# Variants of a minibinder against a sigma-70 family sigma factor

The target is a sigma-70 family RNA polymerase sigma factor from Myxococcota.

Target sequence: MSEARDEELFAAWHRGDAEAGRALFRRHYDGIARFFRNKVGDDWPELCQRTFLACVEAAPTFRGEGSFRSFLFGIAYRQLRRHFEARARDRIDFGSRSVHDLDPNASVLLAAHEQQQLLLAALRRIPFELQVVLELFYWEDMRAQDCAEILEIPIGTAKSRLRRAREQLEQALSELDGSSDVLHDTRTRLDDWALQLRAQLGR

Starting binder sequence: GKAPMILAVALFGAEKEDPNLPKFVKKALELFQKYDSLSKKEQKETYDELEKEYKIFSKKFPSMKETLTLVMKILKNL

Folding the sequences together gives this model.
């Protein structure tokens, strides 16, 4: 069903229409929940709630130049980094540390197929910044430009990071599975797996 | 103001947590919206009832604690 645009709902919410805010968050909830579920354990509902609260605080900064969805994911990304930083004893190099390194006890989301389980596990074992760009691009179907906006990096950096992320994911899958031929066409399989995972994880 | 925006967040978060939690948030929203049309006795009785429920719900639903606390701050400053 075609509903009001995000910008219209946001403007109404900003003017005091609580139901418009509910509609806006209901529309985007599954993506935000999916973003947290593969990276944090049982804390993901609290992070979703914090993301929506932080959206209230950040509302004056949203000028409508980018999409509301990218704005919201930018907030979610900062909440996720804050989550790991609050748990760490030292500064975190998100360019070198993986989610598996940062929280080895966080449970991996279940998937219906063994290959999807390997994909989820492999994603958590590459550097955090590479995992994030892959998930935004493939799971959330964002353009490289949107990824750059969300991550606050130049678009060239986003594109090169995406290429490197694919390479490291393929290496991580090979190390976990041992029979890398089944995963040889990683780019095509990433698109197929992302579609299947969105159907399973974010319903 | 931020109050209506925070109440929207509370309604949506409650919807995801528990079938009974939206009732609490809706009561808070009604107090916010109708405050000046209520007697001082009604204002106090409703607030006191909400404060008791807040203490129960914020402990029962940790994911909502920060949001519900903000809701109570909004109501206290009316």
């Amino acid at each position: 069903m075609s509903e009001a645009r995000d910008e219209e709902l946001f403007a109404a919410w900003h003017r005091g229409d609580a139901e418009a805010g509910r509609a806006l968050f209901r529309r985007h909830y599954d993506g935000i929940a999916r973003f947290f579920r593969n990276k944090v354990g049982d804390d993901w509902p609290e992070l979703c709630q914090r993301t929506f609260l932080a959206c209230v605080e950040a509302a004056p900064t949203f000028r409508g130049e980018g999409s509301f969805r990218s704005f919201l994911f930018g907030i979610a990304y900062r909440q996720l980094r804050r989550h790991f930083e609050a748990r760490a004893r030292d500064r975190i190099d998100f360019g070198s540390r993986s989610v598996h390194d940062l929280d080895p006890n966080a449970s991996v989301l279940l998937a219906a197929h063994e290959q999807q389980q390997l994909l989820l596990a492999a994603l958590r074992r590459i550097p955090f910044e590479l995992q994030v760009v892959l998930e935004l691009f493939y799971w959330e179907d964002m353009r490289a430009q949107d990824c750059a906006e969300i991550l606050e990096i130049p678009i060239g950096t986003a594109k090169s990071r995406l290429r490197r992320a694919r390479e490291q994911l393929e290496q991580a899958l090979s190390e976990l599975d041992g029979s890398s031929d089944v995963l040889h066409d990683t780019r095509t399989r990433l698109d197929d797996w992302a579609l299947q995972l969105r159907a399973q994880l974010g319903r | 103001g931020k109050a209506p925006m925070i109440l929207a967040v509370a309604l949506f978060g409650a919807e995801k947590e528990d079938p009974n939690l939206p009732k609490f948030v809706k009561k808070a929203l009604e107090l916010f919206q109708k405050y000046d049309s209520l007697s001082k006795k009604e204002q106090k009785e409703t607030y006191d009832e909400l404060e008791k429920e807040y203490k129960i719900f914020s402990k029962k639903f940790p994911s909502m604690k920060e949001t519900l606390t903000l809701v109570m701050k909004i109501l206290k400053n009316l």

All structures and effects on binding described here are computational predictions, not measurements.

## M5L + E15Y

The mutant M5L + E15Y greatly underperforms its parent, the starting design, in silico. Both changes lie in binder helix 1. In the parent, M5 rests against target W13, H14 and V56 and makes a backbone hydrogen bond to W13, while E15 forms salt bridges with target R22 and R26. Leucine branches where methionine is flexible, and tyrosine carries no charge. Either could explain why the mutant has no reliable placement on the target.

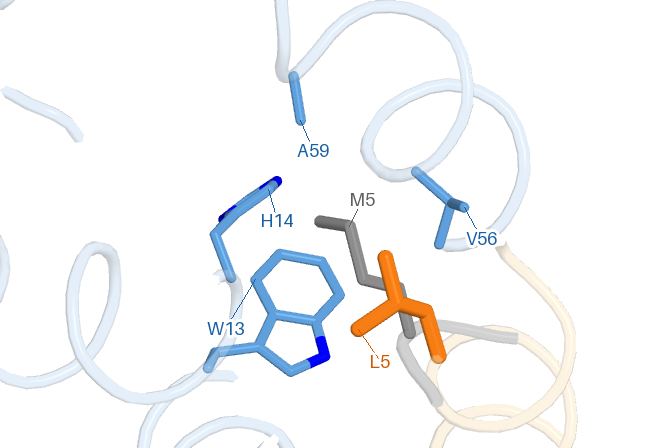
M5L beside target W13, H14, V56 and A59, with the old side chain in gray, the new one in orange and target residues in blue. Throughout, dashed lines are the polar contacts of just the one model drawn; the description keeps to bonds found in a majority of the models.

## A8K + E15K

A8K + E15K is predicted to be strongly deleterious, and the parent is retained. Binder A8, in helix 1, fits its methyl group against target W13 and A18. Lysine probably crowds that spot, while at position 15 it would face target arginines of like charge. The mutant's binding mode is too uncertain to confirm either effect.

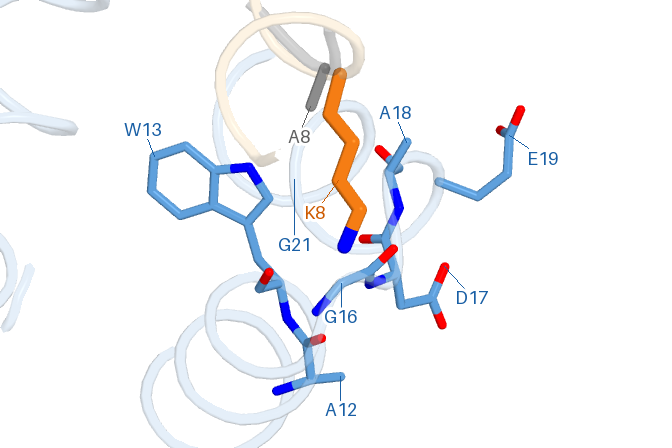
A8K, superimposed on the parent's pose, near target W13, A18, E19 and G21.

## A8G + F12A

With A8G + F12A, the modelled interaction gets stronger, and this mutant becomes the parent. In binder helix 1, F12 lies against target F25, R26, Y29 and F52, whereas the new alanine meets R22 and F25. Binder G8 only grazes target W13, A18 and R22, and binder E15 gains packing against R22. Smaller side chains may let the helix settle more comfortably, although neither change is tested alone.

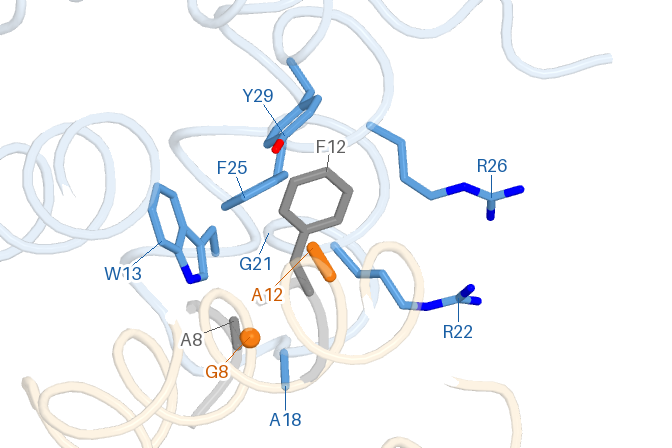
F12A and A8G with target W13, A18, R22, F25, R26 and Y29.

## P4K + E15A

The modelled interaction gets much weaker with P4K + E15A. In the parent, P4 sits early in helix 1 against G16, in a target loop. Lysine replaces its compact ring with a long, charged chain, and alanine at 15 cannot pair with target R22 and R26. No dependable complex emerges, and the lost charge pairing is a plausible contributor.

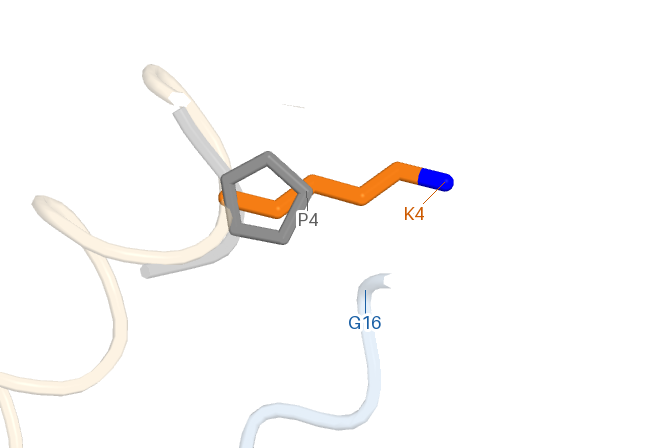
P4K next to target G16.

## P4T + L11A

P4T + L11A underperforms the parent in silico and is set aside. Threonine keeps the contact with target G16, but alanine at 11, also in helix 1, scarcely reaches target R22, against which leucine packs. Elsewhere in the binder, K2 loses target V56, V9 loses target F25, and M5 loses its backbone hydrogen bond to target W13. These scattered losses suggest a shift of the helix, which either change might cause.

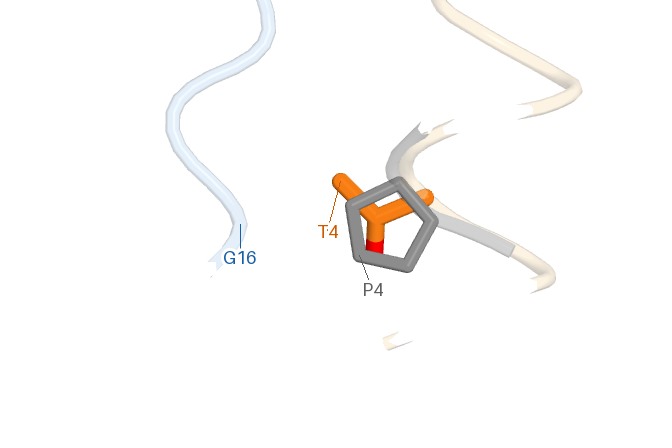
P4T next to target G16.

## M5V + E15R

M5V + E15R is predicted to be highly deleterious. The parent's M5 spans target W13, H14, V56 and now A59, a reach that the short, branched valine is unlikely to match. Arginine at 15 reverses the charge facing target R22 and R26. Both explanations are inferences, since the mutant cannot be placed with confidence.

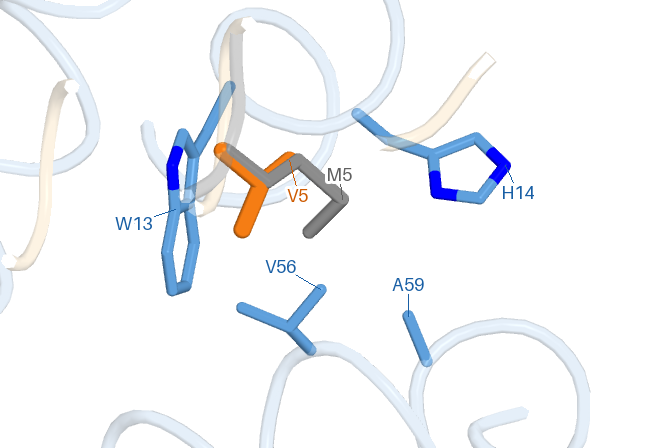
M5V, overlaid on the parent's pose, among target W13, H14, V56 and A59.

## E15L + E66N

Combining E15L + E66N makes the modelled interaction far weaker. In binder helix 4, E66 forms a salt bridge with target R50 and leans on L53, while E15 pairs with target R22 and R26. Neutral replacements remove charge complementarity from helices 1 and 4 at once, which may be why no well-defined complex is predicted.

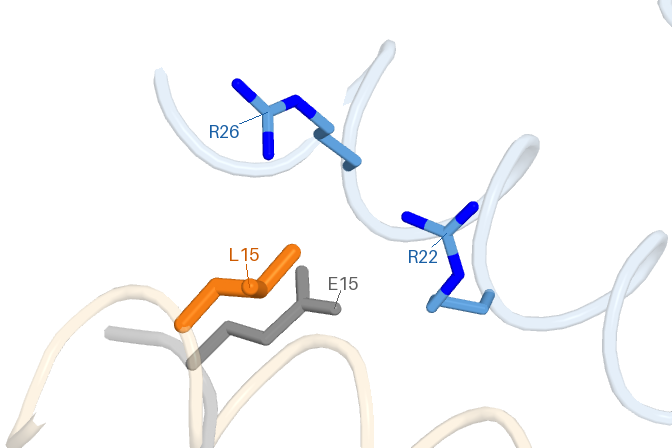
E15L with target R22 and R26.

## G8L + V9Y

In silico, G8L + V9Y underperforms by a wide margin. The parent's V9, in helix 1, occupies a hydrophobic patch formed by target W13, F25, F52 and L53, and the adjacent G8 lies close to the target surface. Leucine and tyrosine add considerable bulk here. Crowding is a reasonable inference, though the mutant's position is unresolved.

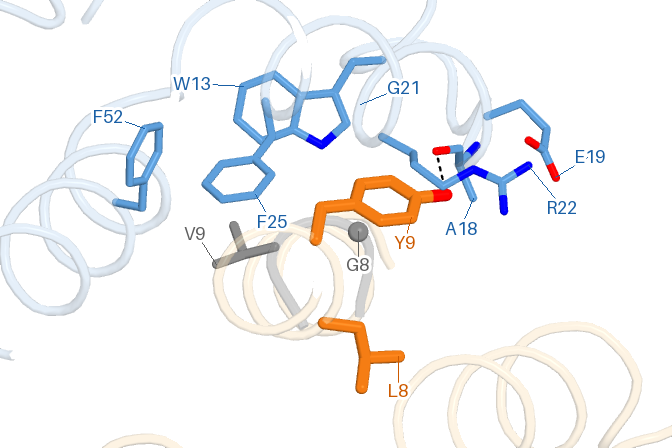
V9Y and G8L among target W13, A18, R22, F25 and F52.

## L11V + A12Q

The prediction for L11V + A12Q is strongly deleterious. In the parent, L11 lies along target R22, and A12 touches R22 and F25. Valine has less reach than leucine and suits helices less well, while glutamine puts a longer, polar group in the place of a methyl. The mutant yields no trustworthy contacts that could separate these effects.

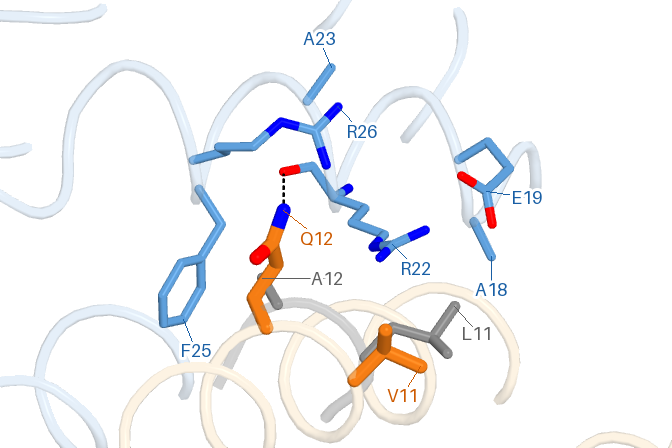
A12Q and L11V near target A18, R22, F25 and R26.

## M5W + S63Q

With M5W + S63Q, the modelled interaction weakens sharply. A rigid indole may not follow the surface of target W13, H14, V56 and A59 as methionine does. In binder helix 4, the small S63 sits against target P45 and E46, where glutamine would need more room. The binding mode is uncertain, so neither change can be singled out.

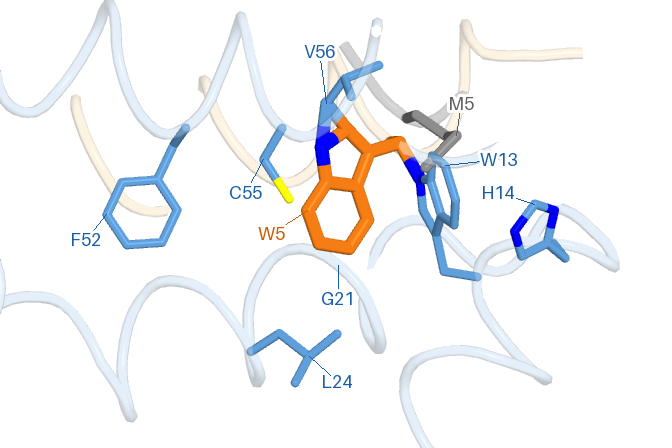
M5W with target W13, H14, F52 and V56.

## V9K + L11V

V9K + L11V falls far below the parent in silico, leaving A8G + F12A as the changes carried forward. Lysine would bring a charge into the nonpolar patch of target W13, F25, F52 and L53, probably at a high desolvation cost. Valine at 11 again shortens the side chain beside target R22. No reliable bound arrangement is obtained.

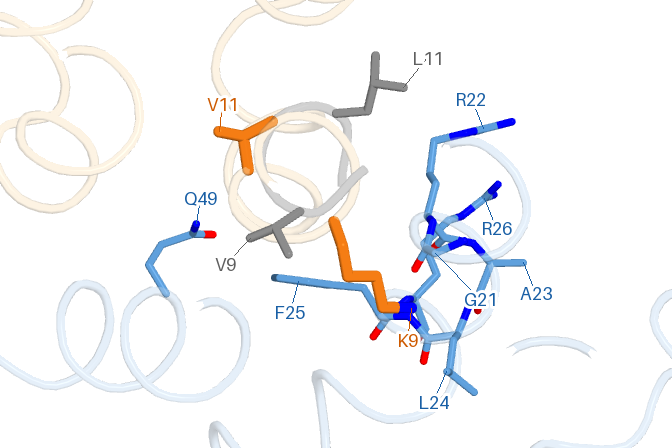
V9K and L11V, laid over the parent's pose, near target R22, F25, R26 and Q49.

## K26E + E30D

K26E + E30D greatly outperforms the parent in silico and replaces it. Both positions are in binder helix 2, and neither original residue contacts the target consistently. The new E26 forms a salt bridge with target R22, while D30 still has no steady partner. Binder I6 gains contact with target V56, binder V9 loses target W13, and binder A12 and E15 no longer pack against R22, although E15 keeps its salt bridges. Swapping a positive charge for a negative one near R22 is the likeliest explanation, but a contribution from E30D cannot be excluded.

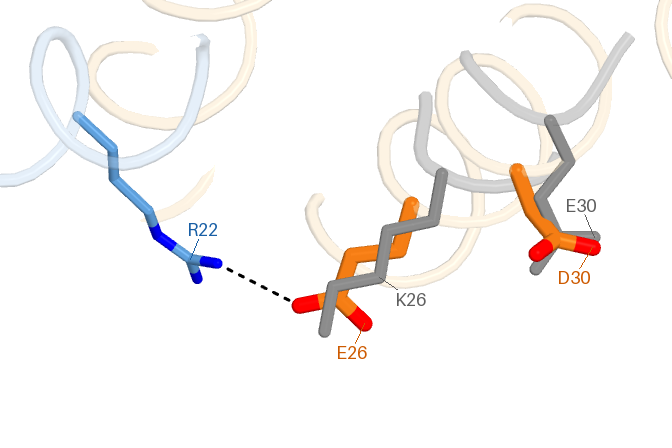
K26E and E30D with target R22.

## E15Q + L29K

E15Q + L29K is predicted to be deleterious and is not kept. Glutamine resembles glutamate in size but gives up the salt bridges to target R22 and R26, merely brushing Y29. In binder helix 2, L29 rests on target A18, whereas lysine pairs with target E19 and approaches the like charge of R22. Binder L11 gains target A18, but binder E26 now lies near the negative E19. The lost pairing and added repulsion appear to outweigh the gains.

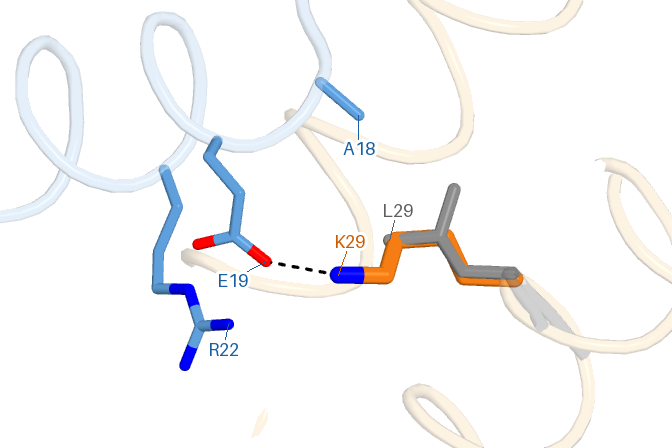
L29K beside target A18, E19 and R22.

## M5Q + E66K

The modelled interaction becomes much weaker with M5Q + E66K. Glutamine preserves methionine's contacts with target W13, H14 and V56 and adds a hydrogen bond to the H14 backbone, though it puts a polar group on a largely nonpolar surface. Lysine at 66 turns the salt bridge with target R50 into a meeting of like charges and loses L53. Binder K2 also loses its packing and salt bridge with target E57, and binder I6 loses V56, while binder A12 regains R22. Repulsion probably contributes, and an added hydrogen bond evidently does not guarantee a better prediction.

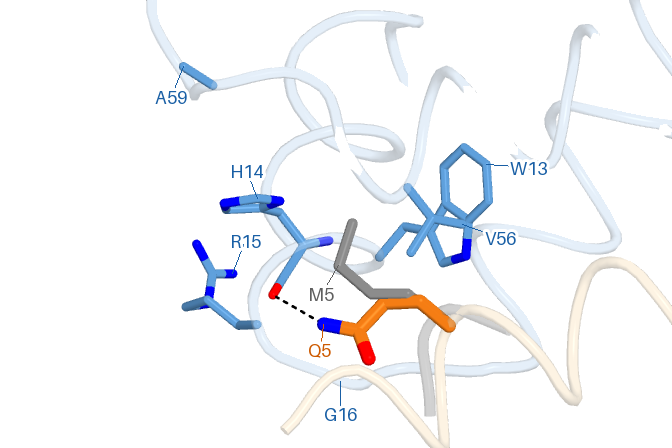
M5Q among target W13, H14, V56 and A59.

## A12G + K73E

A12G + K73E is predicted to be beneficial and becomes the parent. Glycine, like the alanine it replaces, makes only glancing contact with target R22 and F25. Position 73, in binder helix 4, has no consistent target contact with either side chain. Nearby, binder M5, V9 and L11 gain packing on target A59, W13 and A18, respectively, while binder I6 loses V56. Helix 1 may seat more closely, but the changed residues' own contacts do not explain the gain.

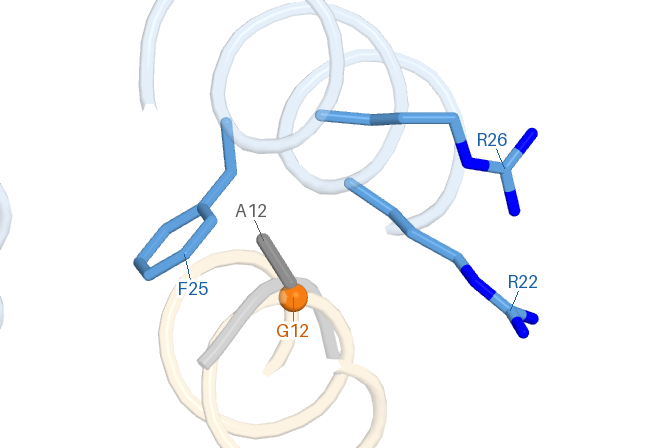
A12G with target R22, F25 and R26.

## L7K + S63T

L7K + S63T substantially underperforms in silico, so the parent stands. Binder L7, in helix 1, only skims target A18, and binder S63 lies against target P45 and E46. Lysine might disturb the binder's own packing, or threonine's extra methyl might crowd the target. The mutant has no dependable placement, and the parent's contacts do not readily account for so large a loss.

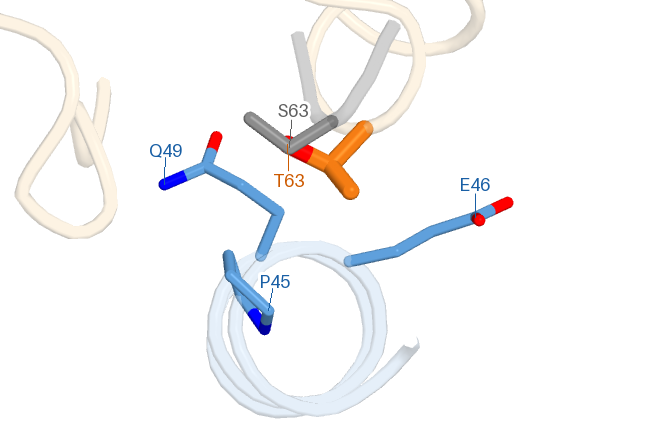
S63T, superimposed on the parent's pose, near target P45, E46 and Q49.

## A8G + F12G + K26E + E30D + K73E

The best design overall carries A8G + F12G + K26E + E30D + K73E. It far outperforms the starting design in silico, and its interface is predicted with confidence.

Final binder sequence: GKAPMILGVALGGAEKEDPNLPKFVEKALDLFQKYDSLSKKEQKETYDELEKEYKIFSKKFPSMKETLTLVMEILKNL

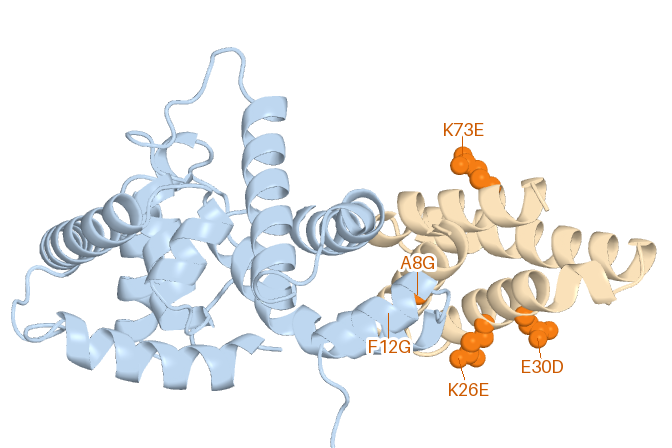
The whole final complex, with the target in pale blue, the binder in pale orange and side chains that differ from the start as orange spheres.

## What the predictions favor

The predictions favor a close-fitting hydrophobic helix flanked by acidic residues, although every change is tested in a pair, so individual preferences are inferred. In binder helix 1, a flexible M5 covers target F10, W13, H14, V56 and A59, a compact V9 meets W13, F25, F52 and L53, and L11 reaches A18 and R22. Binder positions 8 and 12 do best with minimal side chains, both ending as glycine.

Around this center, the target's arginines favor glutamates: binder E15 pairs with R22 and R26, E26 with R22, and E66 with R50. Binder K2 supplies the opposite pairing with target E57, while binder P4, K16 and L29 rest on target G16, Y29 and A18, respectively. Helix 4 completes the interface, with a small S63 against target P45 and E46, M64 and a hydrogen-bonding T67 at target Q49, and L70 on target L53.

The predictions disfavor designs that add bulk or charge at binder positions 8 and 9, enlarge 12 or 63, replace M5, shorten L11, or put neutral or positive residues at 15 and 66.